The surface this binder covers is a patchwork of helices and loops, where nonpolar side chains lie among charged and polar ones. It belongs to a GAF domain-containing protein from Bacillaceae, and the sequence here may be just one domain of it.

Target: MEVIQVEIEQKLHDLCMNTSSDFSAIAHVDQGNQTIRWEYAHGYTNNRFKNMVIRPGKGLSGSVVRFGTTMILDIDTPDRQRTRLQYPIMLAENLVSAVAVPIQMNGKVGGVLLIGSRNEVKYSTEHVEHLKKVADEIAAIKK

The design begins as this 80-residue minibinder: SKKPLRKILKLLKGKGKSPAALESTVEEVIKFVPESEINDSLIEIIRLMDDLIFLAEAKGKGEISDEDFDELIKKVEKAI

The two are predicted to dock like this:
Amino acid sequence: MEVIQVEIEQKLHDLCMNTSSDFSAIAHVDQGNQTIRWEYAHGYTNNRFKNMVIRPGKGLSGSVVRFGTTMILDIDTPDRQRTRLQYPIMLAENLVSAVAVPIQMNGKVGGVLLIGSRNEVKYSTEHVEHLKKVADEIAAIKK
Amino acid sequence: SKKPLRKILKLLKGKGKSPAALESTVEEVIKFVPESEINDSLIEIIRLMDDLIFLAEAKGKGEISDEDFDELIKKVEKAI
């Protein structure tokens, strides 16, 4: 049993509850080759996320890693239907709204934390701030 | 129109199905598909193309067989 895995999975579950989201996930950034892989998830309906290998600047997670910034796709996002097509995780889990933030480790982006919904919702500043706090908690666990 | 999807079919029947070639083709489809054609059928085709891209990367590392890769190609072709 992995104590870290159980704790992270509980945080992902609680995150879905606290943000009324259907899906949450954590990606890991391989510092050697900069590839990004989804490592943990809650609320998934299939195993596609386990096979994703994302390069920097590609997709939602790649953009978060490359730019070190929050990415939001929600009901207020212009051109959201076309933009969503560029994000494999959103297509795989039928997400129509999502927020992703960087997980900072040792002064670098070491991971990505995402929440998403299968309905068109607005993700507020409060949701984003909560997500960032949880990302910091995850970074502390993984040390 | 079906022009972007024909590009996918041409790629799948030819040589050089590298992850980069597959990605470039999907990006072109997404860029030029009319908004009215962004529907469940297109989403499934793109989802399967994403699967193929990730499998192509695994195949290049010897992590999966040529048969698994070819089987997924057939799924994409059938979806189109």

Every structure described here, and every gain, loss or lack of change, is a computed estimate rather than a measurement. Each step mutates the reference, meaning the best design so far, and is compared with it.

## Step 1: I43E

What does I43E do in the binder's third helix? Predicted binding is much weaker. Ile43 only grazes the target's Arg84, Leu85 and Leu91, and with glutamate the binder cannot be placed reliably. A charge beside two leucines is probably costly.

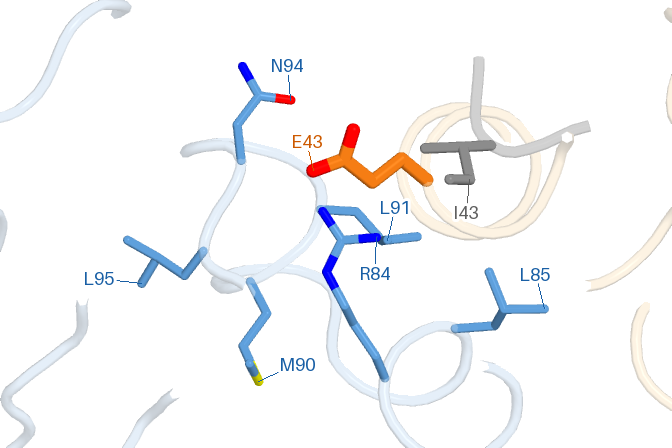
I43E overlaid on the earlier pose near target Arg84, Leu85 and Leu91, with the old side chain gray, the new one orange and target residues blue. Only one of the repeated predictions is pictured each time, with dashes for its possible hydrogen bonds; the discussion ignores those that don't recur across predictions.

## Step 2: P34H

Can the loop before that helix take P34H? The predicted effect is strongly negative. Pro34 has just a glancing contact with target Arg82, and the variant's binding pose is uncertain. Proline restricts the backbone, so its role may be to shape the loop.

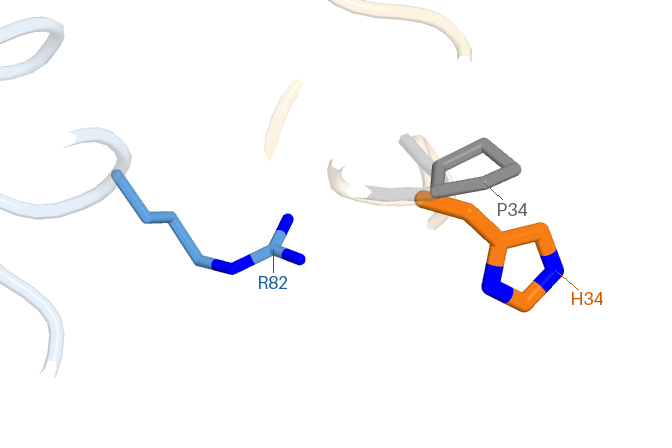
P34H overlaid on the earlier pose beside target Arg82.

## Step 3: E35L

How does E35L fare next door? The modelled interaction gets far weaker. Binder Glu35 sits near target Asp79, a pairing of like charges, yet removing that charge with leucine leaves no dependable pose. This spot may need a polar side chain.

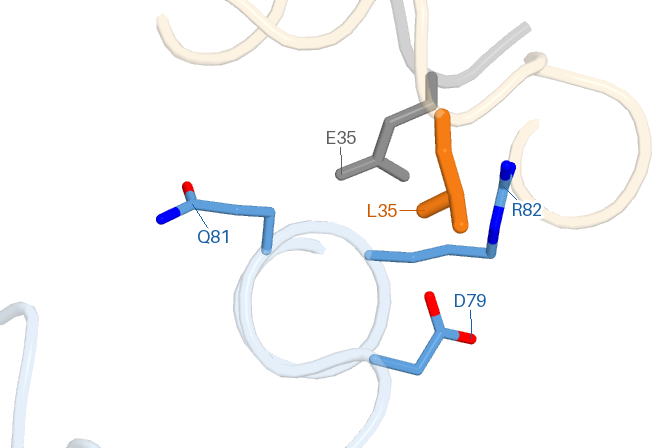
E35L overlaid on the earlier pose near target Asp79, Gln81 and Arg82.

## Step 4: E27A, F54A and E57D

What happens when E27A, in the second helix, joins F54A and E57D in the third? Predicted binding is reduced. Ala27 loses the salt bridge to target Lys58, while Asp57 keeps the one to target Arg55. Phe54 lies against the target's Asn51, Met52, Val53, Ile54 and Pro88, but alanine reaches only Asn51. Losing the ring is a plausible cause, though the mutations are not separated.

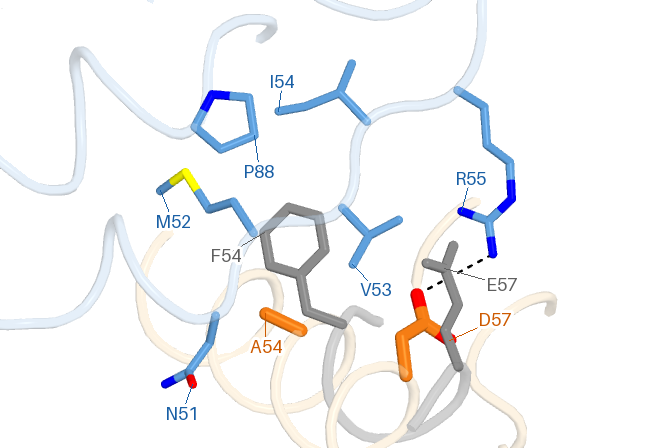
F54A and E57D with target Asn51, Met52, Val53, Ile54, Arg55 and Pro88.

## Step 5: I38V, R47L and G62K

What about R47L in the third helix, together with the loop mutations I38V and G62K? Predicted binding is stronger, and all three enter the reference.

Leu47 keeps arginine's contacts with the target's Arg48, Leu91 and Ala92. It gives up hydrogen bonds to Asn94 and the Leu91 backbone, but no longer puts a positive charge beside Arg48. Val38 touches target Gln81, Arg82 and Leu85 as isoleucine does, and position 62 has no lasting contact either way. Binder Glu35 also gains a hydrogen bond to the target's Gln81 backbone. Relief of repulsion may help, but the credit belongs to the group.

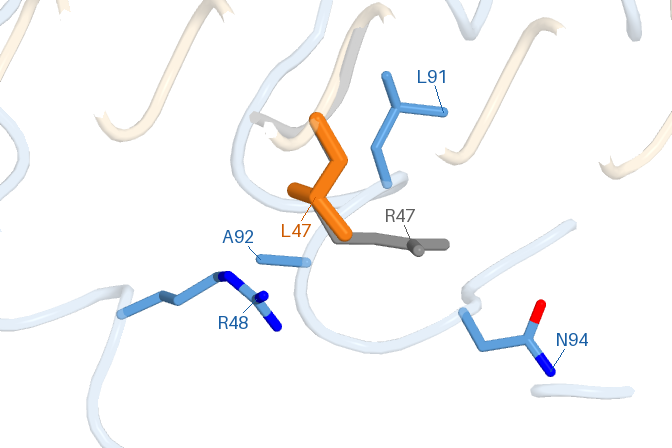
R47L with target Arg48, Leu91, Ala92 and Asn94.

## Step 6: E63D

Does E63D, in the loop after the third helix, matter? It is predicted to be neutral, so the reference stays. Neither side chain makes a consistent contact with the target, and the charge is the same.

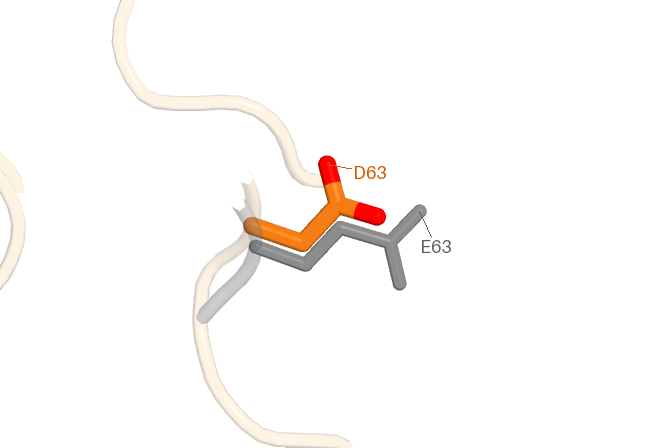
E63D, with no target residue close enough to be drawn.

## Step 7: I46S

How does the third helix respond to I46S? The modelled interaction gets weaker. Ile46 nestles against the target's Leu85 and Leu91, which serine hardly reaches. A small polar group presumably covers these leucines poorly.

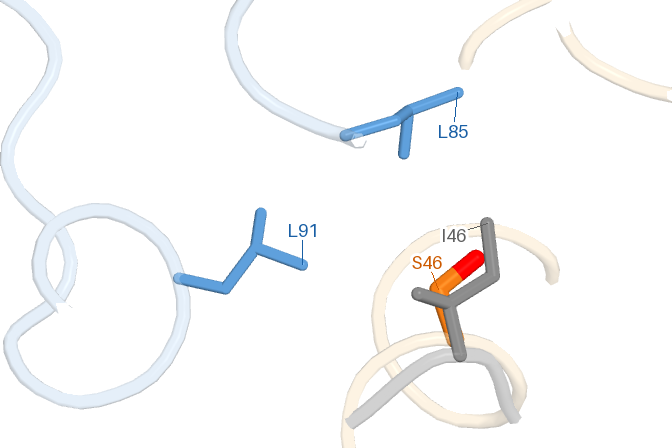
I46S with target Leu85 and Leu91.

## Step 8: I30V, E35Y and D51A

What comes of combining I30V, E35Y and D51A? Predicted binding is greatly reduced, and no trustworthy pose emerges. In the reference, Ile30 contacts target Leu85 and Gln86, Glu35 hydrogen-bonds to the backbone of target Gln81 and Arg82, and Asp51 forms a salt bridge with target Arg48. Three contact points change at once, so none can be singled out.

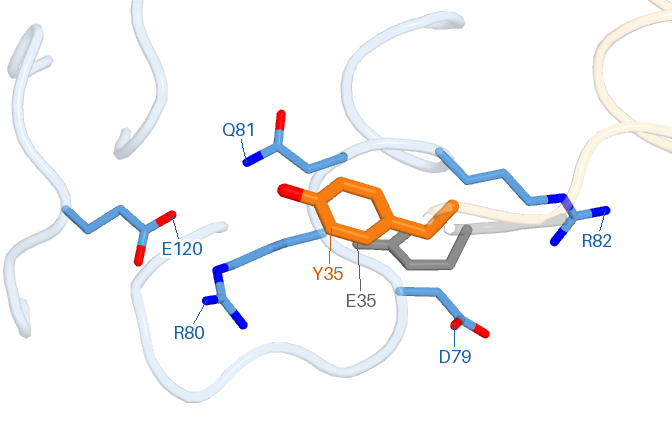
E35Y overlaid on the earlier pose near target Asp79, Arg80, Gln81 and Arg82.

## Step 9: I30F

What does I30F do in the second helix? The predicted effect is negative. Like isoleucine, Phe30 rests against target Leu85 and Gln86 and makes a backbone hydrogen bond to Arg82. The contacts do not explain the loss, although the ring may be too bulky.

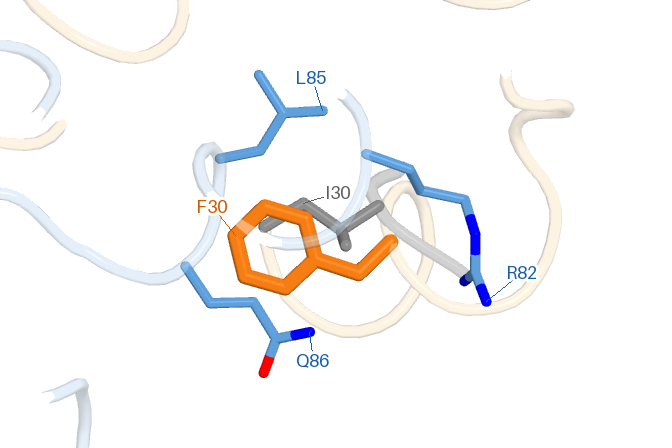
I30F with target Arg82, Leu85 and Gln86.

## Step 10: E27W, I30V and V33Q

How do E27W and I30V fare alongside V33Q in the adjoining loop? The combination is predicted to be highly deleterious. Trp27 forfeits the salt bridge to target Lys58 and finds no replacement. Val30 still touches target Leu85 and Gln86 but loses the backbone hydrogen bond to Arg82, while Gln33 preserves valine's contacts with that arginine. Either loss could contribute.

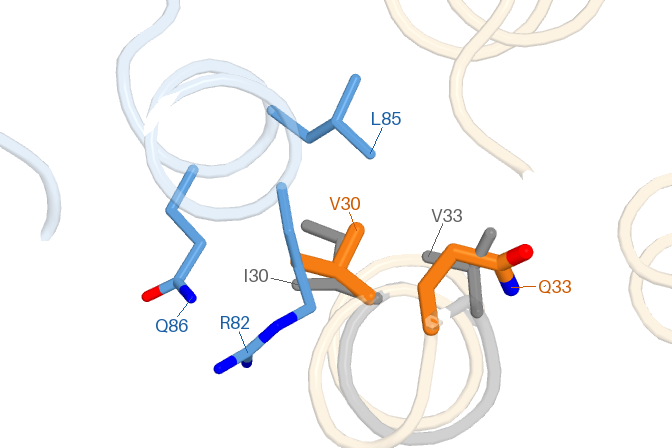
I30V and V33Q with target Arg82, Leu85 and Gln86.

## Step 11: L47F

What follows from L47F? Predicted binding is much weaker. Phe47 meets the same target residues as leucine: Arg48, Leu91 and Ala92. However, binder Ile46 loses its contact with target Leu91, and binder Phe54 its contact with target Val53. The larger ring may nudge the helix out of place.

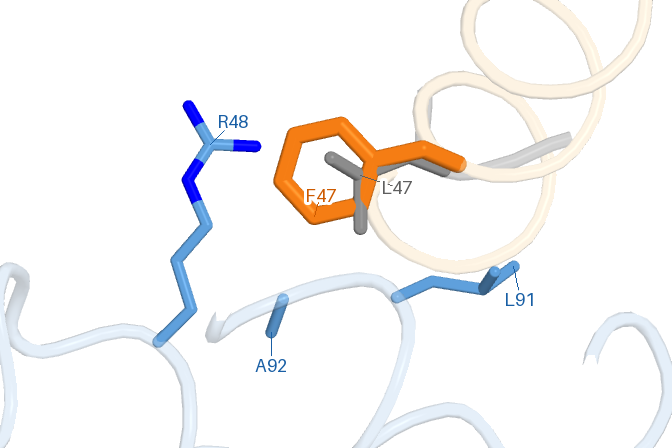
L47F with target Arg48, Leu91 and Ala92.

## Step 12: E27L, I43T and F54R

What is the joint effect of E27L, I43T and F54R? The modelled interaction gets far weaker. Leu27 cannot form the salt bridge to target Lys58, and Arg54 keeps only Met52 and Val53 of the ring's target partners. Thr43 settles against target Leu91, but binder Ile46 loses that contact. As in step 4, positions 27 and 54 change together, so their shares are unknown.

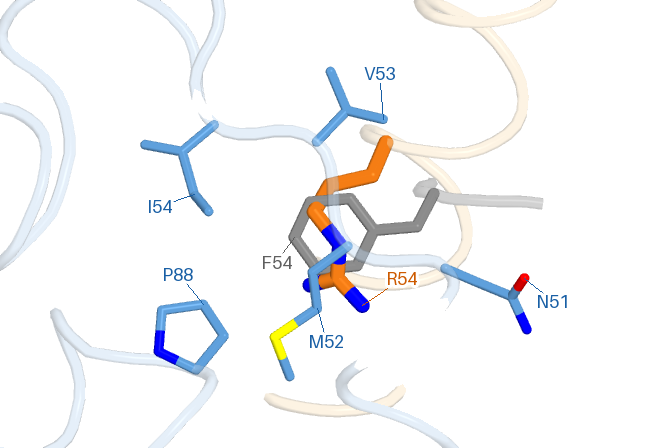
F54R with target Asn51, Met52, Val53, Ile54 and Pro88.

## Step 13: E35H

How does the binder's loop take E35H? The predicted effect is strongly negative. His35 still touches target Asp79 and Gln81 and hydrogen-bonds to the Gln81 backbone, but glutamate's bond to the Arg82 backbone is gone. Polarity alone seems insufficient, and geometry probably matters too.

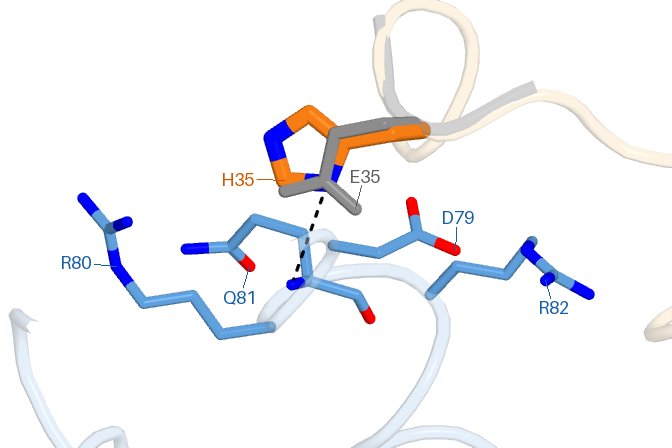
E35H with target Asp79, Arg80, Gln81 and Arg82.

## Step 14: D50Y

What does D50Y change in the third helix? Predicted binding is improved, and Tyr50 joins the reference. Asp50 only skims the target's Pro88 and Leu91. Tyrosine lies against both and adds a hydrogen bond to the target's Leu85 backbone, although binder Ile46 loses touch with Leu91. A ring with a polar tip appears well matched to a nonpolar patch edged by accessible backbone.

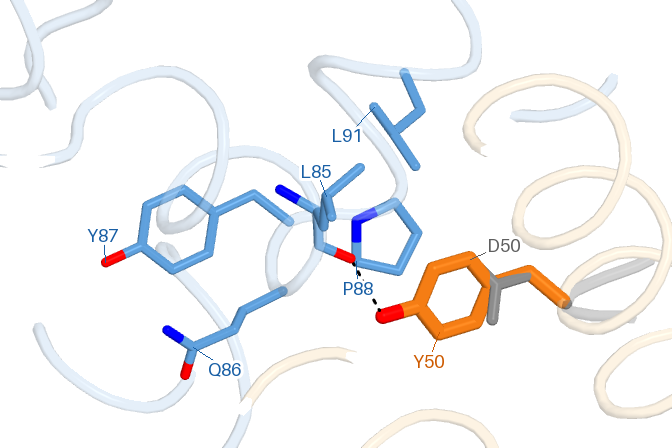
D50Y with target Leu85, Gln86, Tyr87, Pro88 and Leu91.

## Step 15: E35N

And what of E35N? Predicted binding is essentially unchanged, so the reference keeps Glu35. Asparagine retains the hydrogen bonds to the backbone of target Gln81 and Arg82, adds one to Arg80, and removes the like charge near Asp79. Set beside leucine and histidine, this suggests that backbone bonding matters more here than charge.

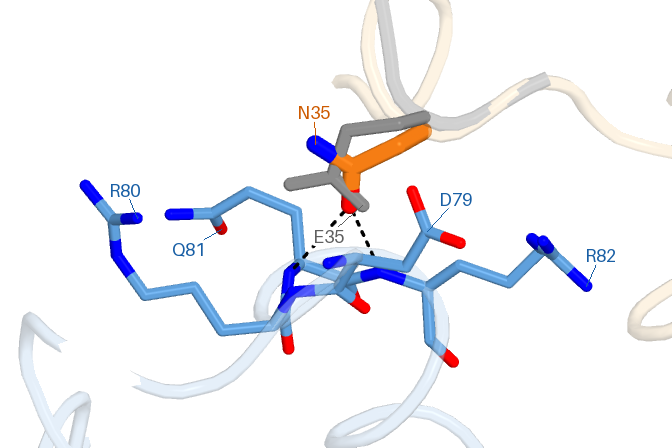
E35N with target Asp79, Arg80, Gln81 and Arg82.

## Step 16: L55K

Does L55K in the third helix make a difference? The predicted effect is neutral, and it is not kept. Binder Leu55 merely brushes target Asn51 and lysine makes no stable contact, so little seems to be at stake.

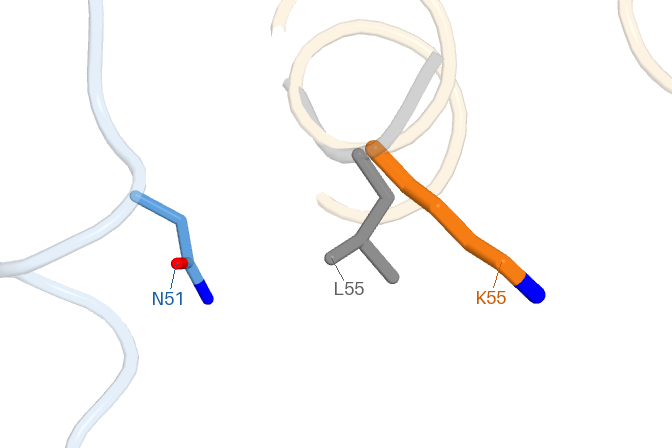
L55K near target Asn51.

## Step 17: E57L

How does E57L fare further along that helix? The modelled interaction stays about the same, and the reference stands. Glu57 pairs with target Arg55 in the starting design, but by now it only grazes target Val53, as does leucine.

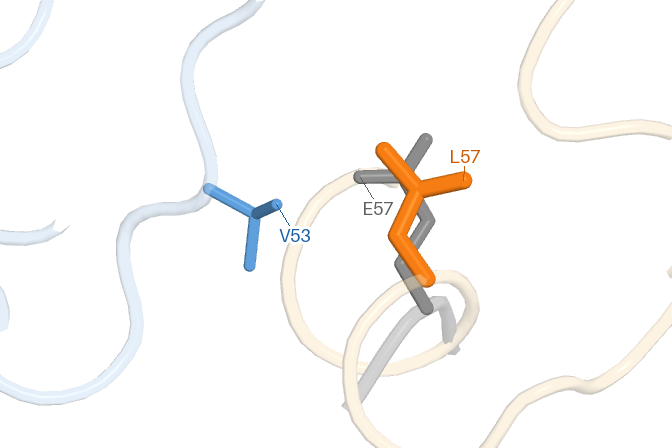
E57L near target Val53.

## Step 18: K31S

What does K31S bring to the second helix? Predicted binding holds level, so Lys31 stays. Serine replaces a faint contact with target Arg82 with a backbone hydrogen bond to it. An extra hydrogen bond need not yield a predicted gain.

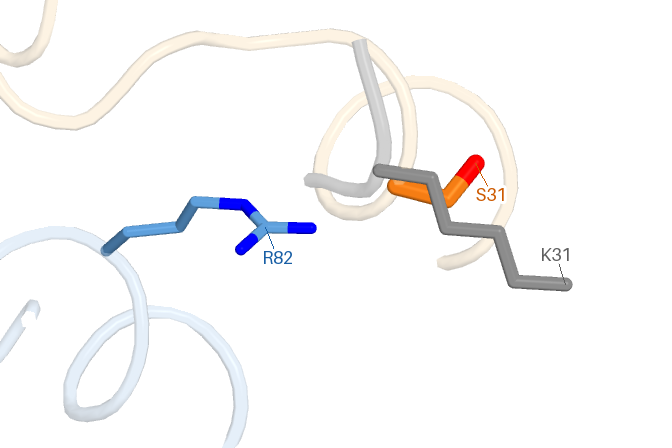
K31S beside target Arg82.

## Step 19: L55Y

What happens with L55Y? It is predicted to be neutral and is not carried forward. Tyrosine loses leucine's light touch on target Asn51 and finds no lasting partner, consistent with a position on the rim of the interface.

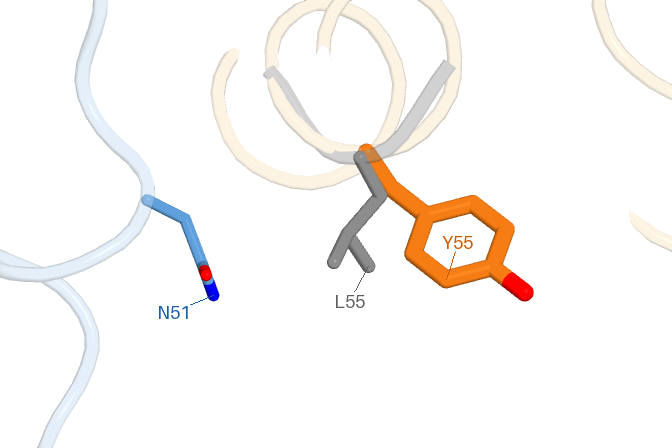
L55Y near target Asn51.

## What the target wants

The best design is the one from step 14, carrying I38V, R47L, D50Y and G62K. Its predicted binding is much stronger than that of the starting design, and its interface is modelled with confidence.

Its sequence is: SKKPLRKILKLLKGKGKSPAALESTVEEVIKFVPESEVNDSLIEIILLMYDLIFLAEAKGKKEISDEDFDELIKKVEKAI

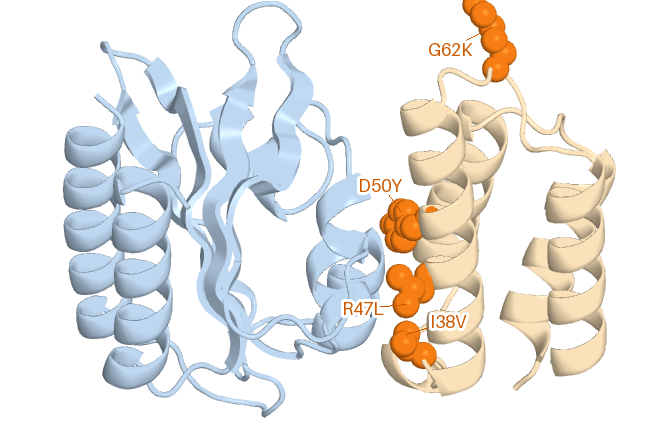
The whole final complex, with the target pale blue, the binder pale orange and the side chains that differ from the start as orange spheres.

The predictions favor nonpolar side chains of the right size over the target's Leu85, Pro88, Leu91 and Ala92. On the binder, that means isoleucine at 30 and 46, leucine at 47, and tyrosine at 50, where it also bonds to target backbone. Phe54 spans the target stretch from Asn51 to Ile54, and the binder's Glu27 and Asp51 form salt bridges with target Lys58 and Arg48. These three look worth keeping, though they are only ever changed alongside other residues.

In the binder's loop, the predictions favor proline at 34 and either glutamate or asparagine at 35, bonding to the backbone of target Gln81 and Arg82. Binder Val33 and Val38 also sit against that arginine. The substitutions to avoid are phenylalanine at 30 or 47, glutamate at 43, serine at 46, histidine at 34 or 35, and leucine at 35. Binder positions 31, 55, 57 and 63 tolerate the mutations tried, with no predicted gain.